# Editing a nanobody against an XRE-family transcriptional regulator

The surface covered by this nanobody was formed mainly by two helices and an adjoining loop, with hydrophobic side chains lying between acidic and basic ones. It belonged to an XRE-family helix-turn-helix DNA-binding transcriptional regulator from Microbacterium sp. RURRCA19A. None of these binders was made or tested; structures and outcomes alike were computed.

Target sequence: MPSLVRQSDPMNVDEGEHALRRKRVASSIGIFIRETREEKGLSQDSVARISGLSTHAYGCLERGVSPSGRDANPTIDTLLRVSEALEIDLYAIWRIGIRGWQRYSPR

Starting nanobody: EVQLVESGGGLVQPGGSLRLSCTASGMVSVADEMGWYRQAPGNQRELAATIIGLRFPDYADSVKGRFTISRDKNTVYLQMNSLKPEDTAVYYCHLQSLIRRRRGIQYWGQGTQVTVSS

A model of the two together, with the target as the first chain:
């Protein structure tokens, strides 16, 4: 038995740090898609409709939260749909996420 | 069509500061990436700093902590502090479209000389 594998105790000091990084990623993506939408003069309802999201869910995404109030964690499919609705390259959203992740370094 | 016009270069002593600016003529989007590349004599052009949108910067390791990029939609700025002789180069403004219909289209300024020398 691999006694070194205690999968029931995945908690470690990095989980709090990882959660903060995810929060920054979610916030960064939300701000970017909001600013892009506003530049295009589109309503949240219009982008939500094109993306196949409820307007509430889309608005939460722009605020970096899930509809349940947790940090946003959109699927790749959701990001693809939003990028198509905004006519931007998904690559841009991906790079924004990476920059949000790397910017909050504990070092 | 976008044209990029740089300004702010010059001669400065080591430890000094300069502020570059670059204004885009034509339509740019908050979704576009703007930034600064630099080229010293005998070297290849290298990235110094970029910014996607209005608030998502990234930096080359050699300039982190000393350079700050910022953007006001059509204008991108590079604040260069604690300048070193190694920062001597022609600095080129760069814009890359991240709009899907214009994927891969890039624009370059003509460059502004920065010289750090005693």
């Amino acid at each position: 038995m691999p006694s070194l594998v205690r999968q029931s105790d995945p908690m470690n000091v990095d989980e709090g740090e990882h959660a903060l990084r995810r929060k920054r990623v979610a916030s960064s993506i939300g701000i970017f898609i909001r600013e892009t939408r506003e530049e295009k003069g589109l309503s949240q309802d219009s982008v939500a409709r094109i993306s196949g999201l409820s307007t509430h869910a889309y608005g939460c995404l722009e605020r970096g939260v899930s509809p349940s109030g947790r940090d946003a964690n959109p699927t790749i499919d959701t990001l693809l749909r939003v990028s198509e609705a905004l006519e931007i390259d998904l690559y841009a959203i991906w790079r924004i996420g990476i920059r949000g992740w790397q910017r909050y370094s504990p070092r | 069509e976008v044209q990029l016009v740089e300004s702010g270069g010059g001669l400065v002593q080591p430890g000094g500061s300069l502020r570059l600016s670059c204004t885009a003529s034509g339509m740019v989007s908050v979704a576009d990436e703007m930034g600064w590349y630099r080229q010293a004599p005998g070297n290849q052009r290298e990235l110094a700093a970029t910014i996607i949108g209005l608030r998502f910067p990234d930096y080359a390791d050699s300039v982190k902590g000393r350079f700050t990029i910022s953007r006001d939609k059509n204008t991108v700025y590079l604040q260069m502090n604690s300048l070193k002789p190694e920062d001597t180069a022609v600095y080129y403004c760069h814009l890359q479209s991240l709009i899907r219909r214009r994927r891969g289209i890039q624009y370059w300024g003509q460059g502004t000389q920065v010289t750090v020398s005693s």

Residues are numbered sequentially along each chain, without an antibody numbering scheme. At the start, the binder's first recognition loop, CDR1, met target F32 and E39. CDR2 covered target F32 and I96 and reached E35 and R99 on either side, while CDR3 ran along the target loop from E87 to D89. Each round edited the best design so far, and edits were carried forward only where stated.

## Round 1: V30N, I52K, R55E

In CDR1, V30 contacted target E39. In CDR2, I52 rested against target F32, R95, I96 and R99, and R55 formed a salt bridge with target E35. By the model's reckoning, the variant bound far more weakly than the starting design.

N30 preserved the old contacts, but K52 sat near target R95 and E55 near target E35, pairing like charges. Binder E33 and T50 also lost their bonds to target R99. Repulsion probably contributed.

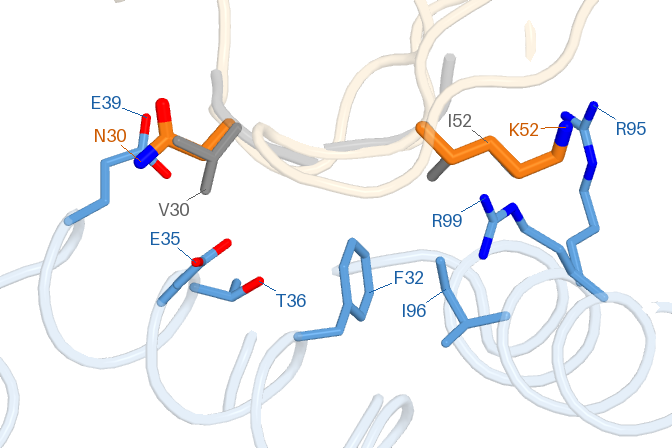
I52K and V30N near target F32, E39 and R95, with old side chains in gray, new ones in orange and target residues in blue. Each close-up shows one of several predicted models, with close polar atoms joined by dashes; the description keeps to bonds found in a majority of the models.

## Round 2: F56L, D58F, R103G

In CDR2, F56 covered target S28, I31, F32 and I96, and D58 leaned on target R99. CDR3's R103 paired with target D89. Checked in silico, these edits looked like a downgrade.

L56 retained only target S28 and I31, losing a backbone hydrogen bond to target R99, and G103 scarcely reached target D89. F58 spread over target R99, Q102 and R103, apparently without compensating.

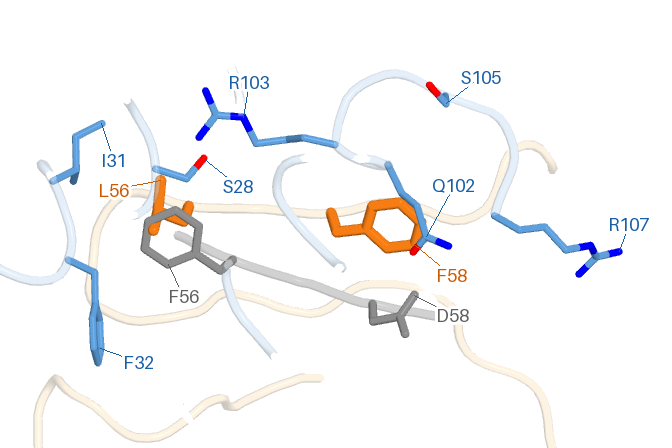
F56L and D58F with target S28, I31, Q102 and R103.

## Round 3: V28N, P57W, R103K

V28 in CDR1 grazed target E39, P57 in CDR2 grazed target R99, and binder R103 paired with target D89. The binder carrying these edits was predicted to underperform the best design so far.

W57 gained contact with target R103, but K103 did not sustain the salt bridge despite its charge, and framework K73 lost its own to target E39. Those losses may have outweighed the gain.

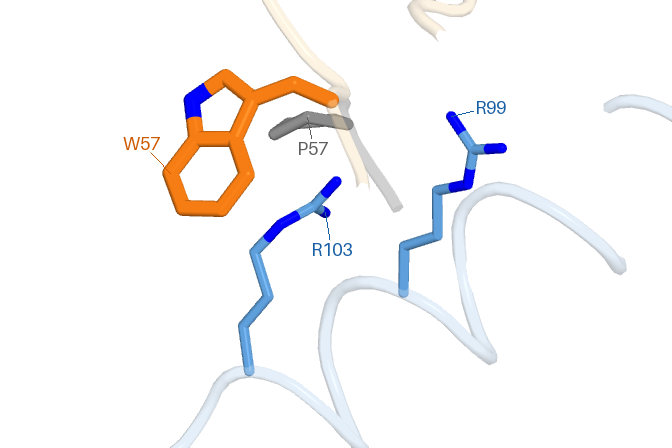
P57W beside target R99 and R103.

## Round 4: L98F, R103V

In CDR3, L98 touched target A92 and bonded backbone to backbone with target D89, the partner of binder R103. The model rated the variant about as good a binder as the best design so far.

F98 added packing on target D89 and Y91, while V103 stayed against D89 without a salt bridge. Either that bridge was dispensable or the ring offset its loss.

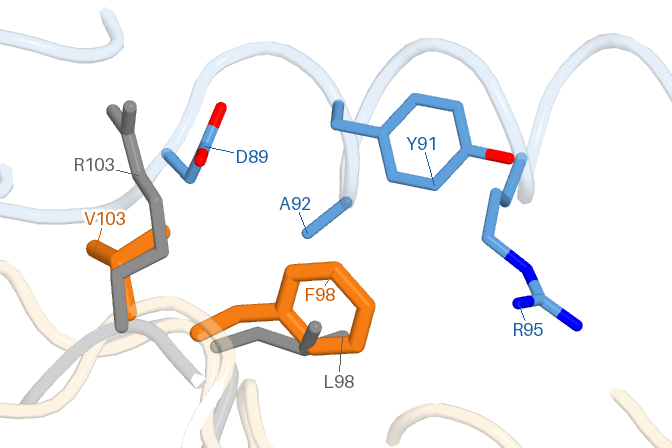
L98F and R103V with target D89, Y91 and A92.

## Round 5: L98Y, I99T

L98 lay along target D89 and A92, and its neighbor I99 only brushed target E87 and I88. In silico, the pair looked like an upgrade, and both edits were kept.

Y98 retained the backbone bond, packed against target D89, Y91, A92 and R95, and hydrogen-bonded to R95. T99 remained peripheral. Tyrosine's combination of ring and hydroxyl plausibly suited this partly polar patch, although the edits were not separated.

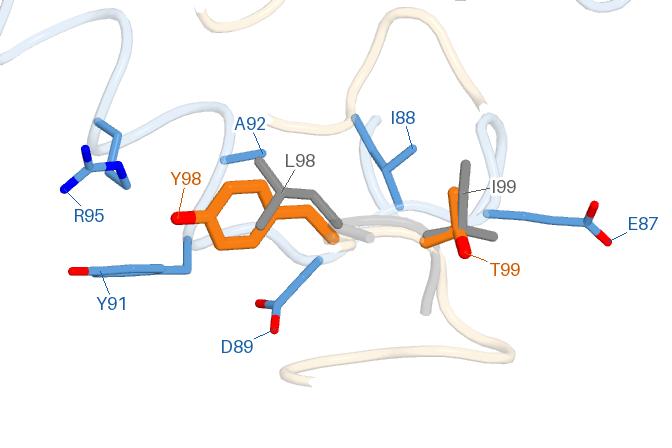
L98Y and I99T with target E87, D89, Y91 and R95.

## Round 6: F56N, R100L

F56 covered the target's hydrophobic patch around F32. In CDR3, R100 formed a salt bridge with target E84 and a backbone bond with target E87. The resulting binder was predicted to outperform the best design so far, and replaced it.

N56 kept only target I96 and the backbone bond to target R99. L100 gave up the salt bridge but retained its backbone bond and lay along target E87, I88 and D89. Closer packing on that loop may have helped; the contacts suggested no obvious benefit from N56.

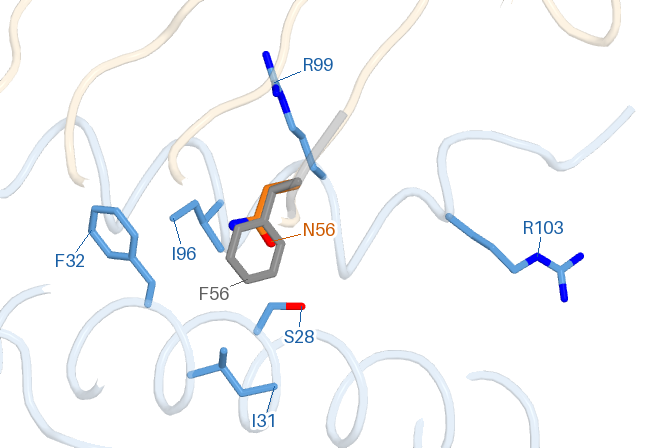
F56N with target S28, I31, F32, I96 and R99.

## Round 7: V30I, T99I

V30 held target E39 through packing and a backbone bond, while T99 skimmed target E87 and I88. By the model's estimate, binding stayed level with the best design so far.

I30 also reached target E35 and T36, with no evident net benefit. Restoring I99 changed no contacts, hinting that tyrosine had mattered more in round 5.

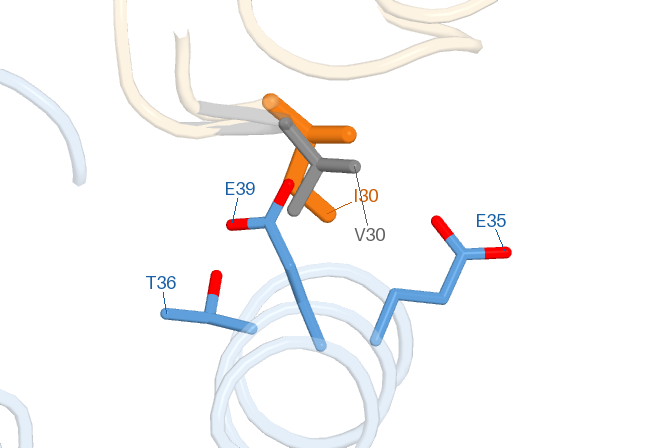
V30I with target E35, T36 and E39.

## Round 8: G53P, L100Y

CDR2's G53 hardly touched target F32, and L100 lined target E87 through D89. The computational check indicated a large downgrade.

P53 pressed on target F32 and I96, and Y100 lost target D89. Binder E33 and T50 both released target R99. Proline restricts the backbone far more than glycine, so it may have distorted CDR2.

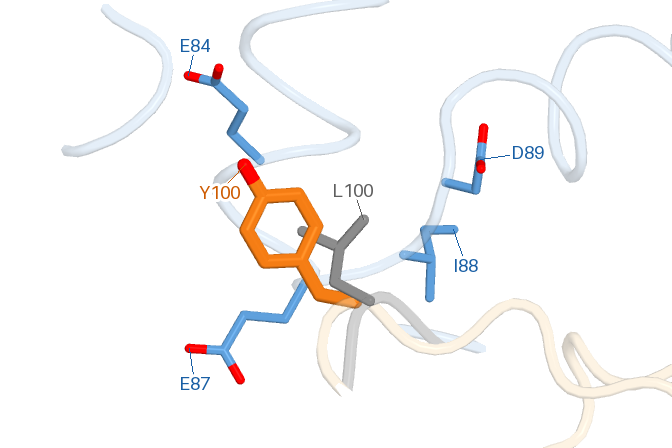
L100Y with target E84, E87, I88 and D89.

## Round 9: A31V, I51P

CDR1's A31 nestled against target F32 and I88, while CDR2's I51 made marginal contact with target R99. This binder was predicted to fall far short of the best design so far.

No reliable bound arrangement emerged, leaving no contacts to interpret. Proline removes a backbone hydrogen-bond donor and might have disrupted the strand leading into CDR2.

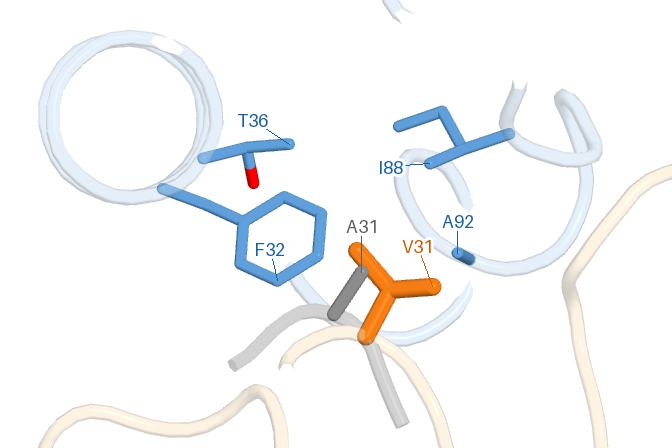
A31V with target F32, T36, I88 and A92.

## Round 10: V28Y, S29R, Y98W

V28 grazed target E39, to which S29 hydrogen-bonded. Y98 lay on target D89, Y91 and A92 and bonded to target R95. The model judged the variant roughly equal to the best design so far.

Y28 found no lasting partner and R29 lost the hydrogen bond. W98 exchanged its bond to target R95 for packing, suggesting that another large ring could serve here.

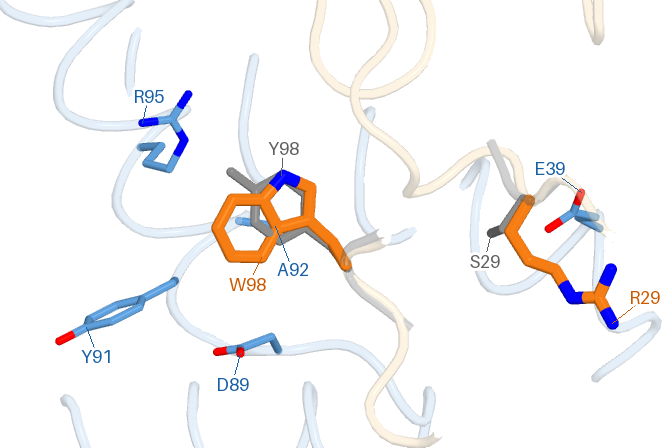
Y98W and S29R with target E39, Y91 and R95.

## Round 11: V30R, R55Y, Y98Q

V30 touched target E39, R55 paired with target E35, and Y98 spanned target D89, Y91, A92 and R95. Evaluated in silico, the edits looked like a step down.

R30 picked up a salt bridge to target E35 as Y55 lost one. Q98 kept the backbone bond but no longer reached target Y91 or R95, so removing the ring was a plausible cost.

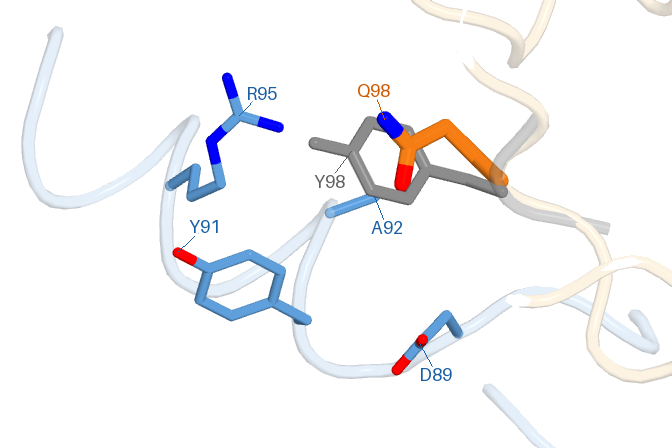
Y98Q with target D89, Y91, A92 and R95.

## Round 12: A31F, T50V

A31 sat against target F32 and I88, and CDR2's T50 hydrogen-bonded to target R99. With both edits, the binder was expected to perform far below the best design so far.

It could not be placed on the target with confidence. Valine resembles threonine in shape but lacks its hydroxyl, so losing the bond to target R99 was one possible cause, and added bulk in CDR1 another.

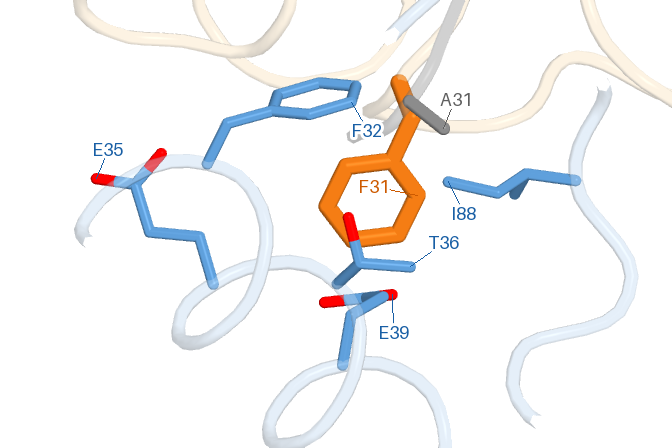
A31F with target F32, T36 and I88.

## Round 13: G53L, N56Y, D58E

G53 brushed target F32, N56 contacted target I96 and R99, and D58 rested on that same arginine. By the model's reckoning, this was a much weaker binder than the best design so far.

Yet L53 packed against target F32 and E35, Y56 reached target R103, and E58 formed salt bridges with target R95 and R99. Binder R55 lost its packing on target E35. The contacts explained little, though replacing glycine may again have strained the loop.

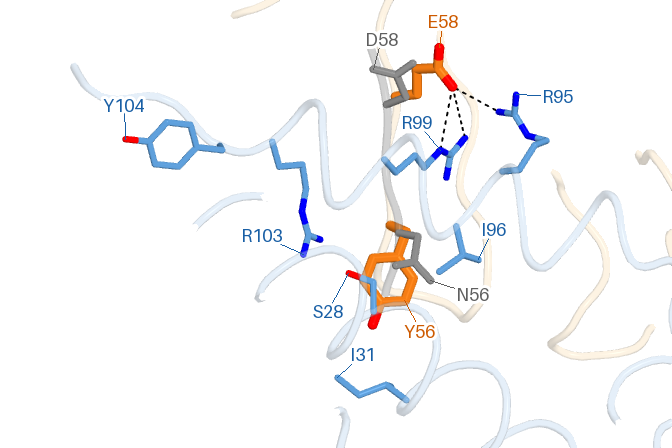
N56Y and D58E with target R95, I96, R99 and R103.

## Round 14: N56F, R103P

N56 touched target I96 and R99, and binder R103 paired with target D89. The in silico comparison pointed to a downgrade.

F56 recovered target S28, I31 and F32, whereas P103 nearly lost target D89. Proline may have unsettled CDR3, but this round and round 6 both suggested that a ring at binder position 56 was no decisive advantage.

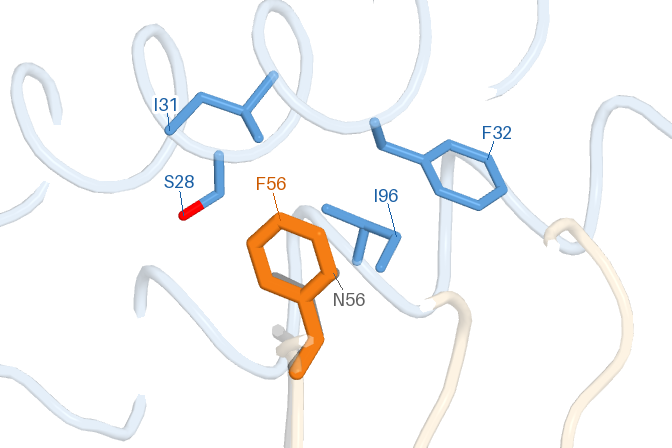
N56F with target S28, I31, F32 and I96.

## Round 15: A31F, D58G, Y59L

A31 contacted target F32 and I88, D58 touched target R99, and CDR2's Y59 had no consistent partner. The binder carrying these edits roughly matched the best design so far in predicted binding.

F31 added target T36 and K40, and L59 remained uninvolved. G58 largely withdrew from target R99, while binder T50 gained a backbone bond to it. Since phenylalanine fitted here, T50V became the likelier culprit in round 12.

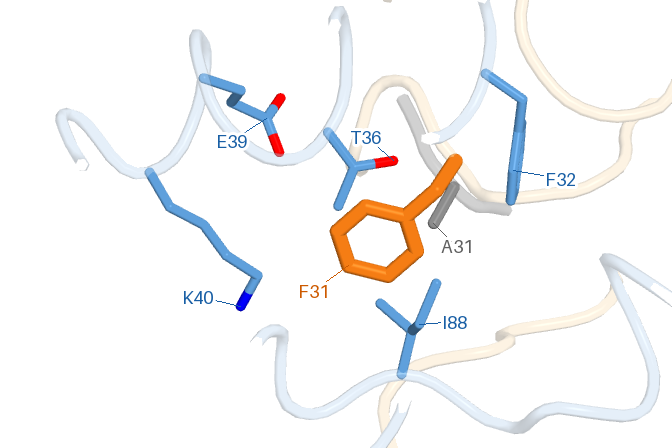
A31F with target F32, T36, K40 and I88.

## Round 16: G53D, R55K

G53 skimmed target F32, while R55 both packed and paired with target E35. The model made this variant a far weaker binder than the best design so far.

K55 kept the salt bridge without the packing. D53 met target F32 but brought negative charge near target E35. Repulsion may have contributed, though poor outcomes with three dissimilar replacements pointed toward a need for glycine's flexibility.

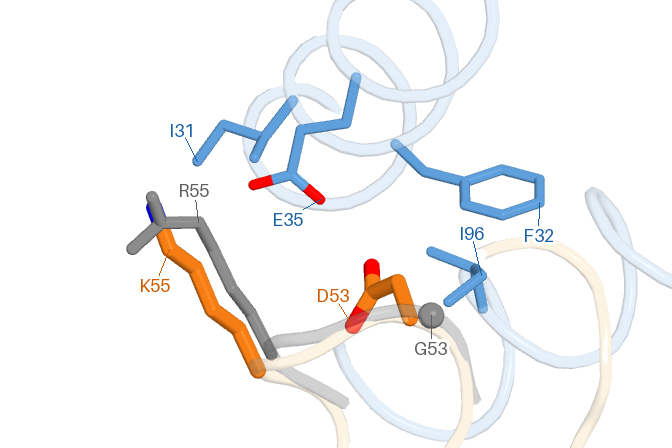
R55K and G53D with target F32 and E35.

## Round 17: S29N, Y98V

S29 hydrogen-bonded to target E39, and Y98 stretched from target D89 to R95. Checked computationally, the pair looked like a major downgrade.

N29 left target E39, and V98 lost target Y91 and R95. Backbone bonds from binder V30 to target E39 and from binder L100 to target E87 also disappeared, suggesting that both loops had shifted.

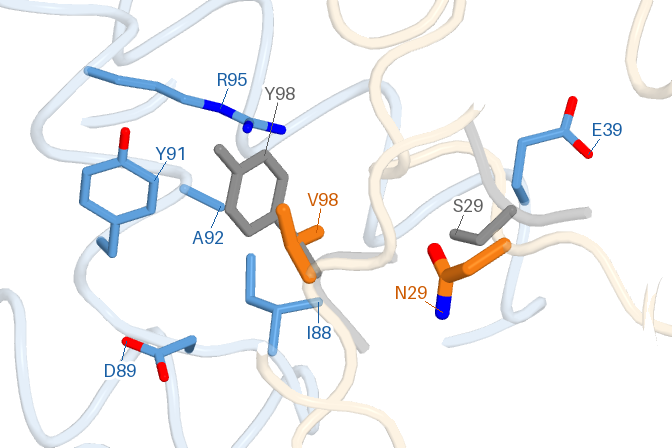
Y98V and S29N with target E39, I88, Y91 and R95.

## Round 18: S29V, N56R, D58K

S29 bonded to target E39, N56 touched target I96 and R99, and D58 also met R99. The edited binder was predicted to trail the best design so far by a wide margin.

R56 gained a salt bridge with target E35, but V29 lost its hydrogen bond, K58 had no stable contact, and binder T50 released target R99. Extra positive charge near the target's arginines may have been unfavorable.

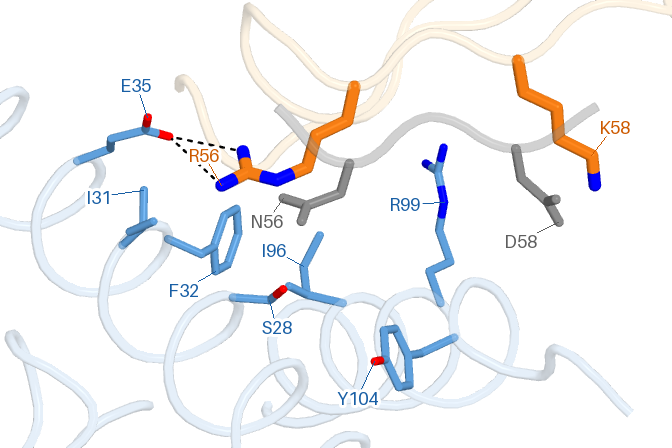
N56R and D58K with target F32, E35, I96 and R99.

## Round 19: V28I, V30I, Q96L

V28 grazed target E39, V30 packed against it, and CDR3's Q96 had no persistent target contact. By the model's reckoning, the variant bound more strongly than the best design so far, and all three edits were kept.

I30 added target E35 and T36, as it had without net gain in round 7. I28 remained marginal and L96 stayed off the target. The contacts therefore left the gain unexplained; better support within the binder's loops was one possibility.

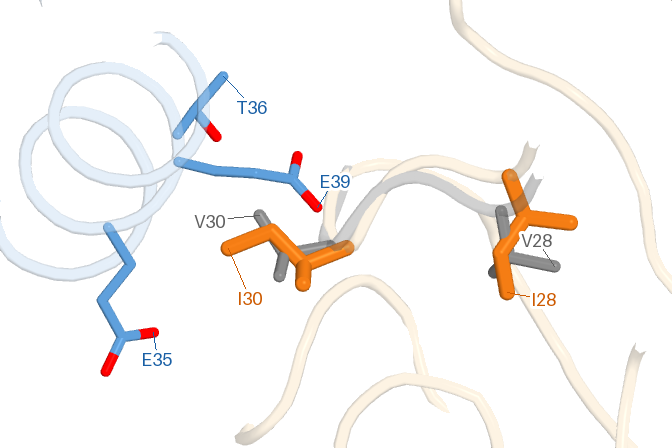
V30I and V28I with target E35, T36 and E39.

## The resulting design

The best design overall came from round 19 and carried V28I, V30I, F56N, Q96L, L98Y, I99T and R100L. It was predicted to bind far better than the start, with a confidently modelled interface.

Final nanobody: EVQLVESGGGLVQPGGSLRLSCTASGMISIADEMGWYRQAPGNQRELAATIIGLRNPDYADSVKGRFTISRDKNTVYLQMNSLKPEDTAVYYCHLLSYTLRRRGIQYWGQGTQVTVSS

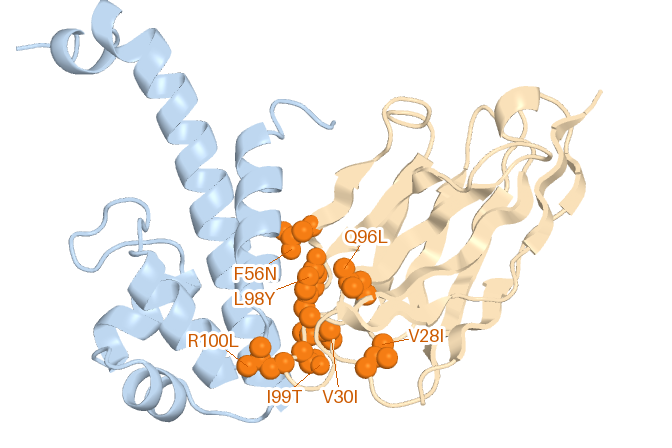
The final complex, with the target in pale blue, the binder in pale orange and side chains that differ from the start as orange spheres.

## What this target wants from a binder

Edits always came in groups, so preferences at single positions remain inferences. In CDR3, the predictions favored backbone pairing with target E87 and D89, supported by leucine at binder position 100 and a large aromatic, tyrosine or perhaps tryptophan, at 98. At binder position 103, they favored staying against target D89, as arginine and valine did.

Around CDR2, they favored acidic E33 facing target R95 and R99, the hydroxyl of T50 bonding to target R99, hydrophobic I52 against target I96, and basic R55 opposite target E35. Glycine suited binder position 53, and asparagine sufficed at 56. Along the target's E35 to E39 stretch, the favored design used a small hydrogen-bonding serine at binder position 29 and a branched hydrophobic residue at 30.

The predictions argued against facing like charges, introducing proline into these loops, replacing binder G53, removing the ring at binder position 98, and loosening the bonds around target R99. Extra contacts alone were a poor guide to predicted binding.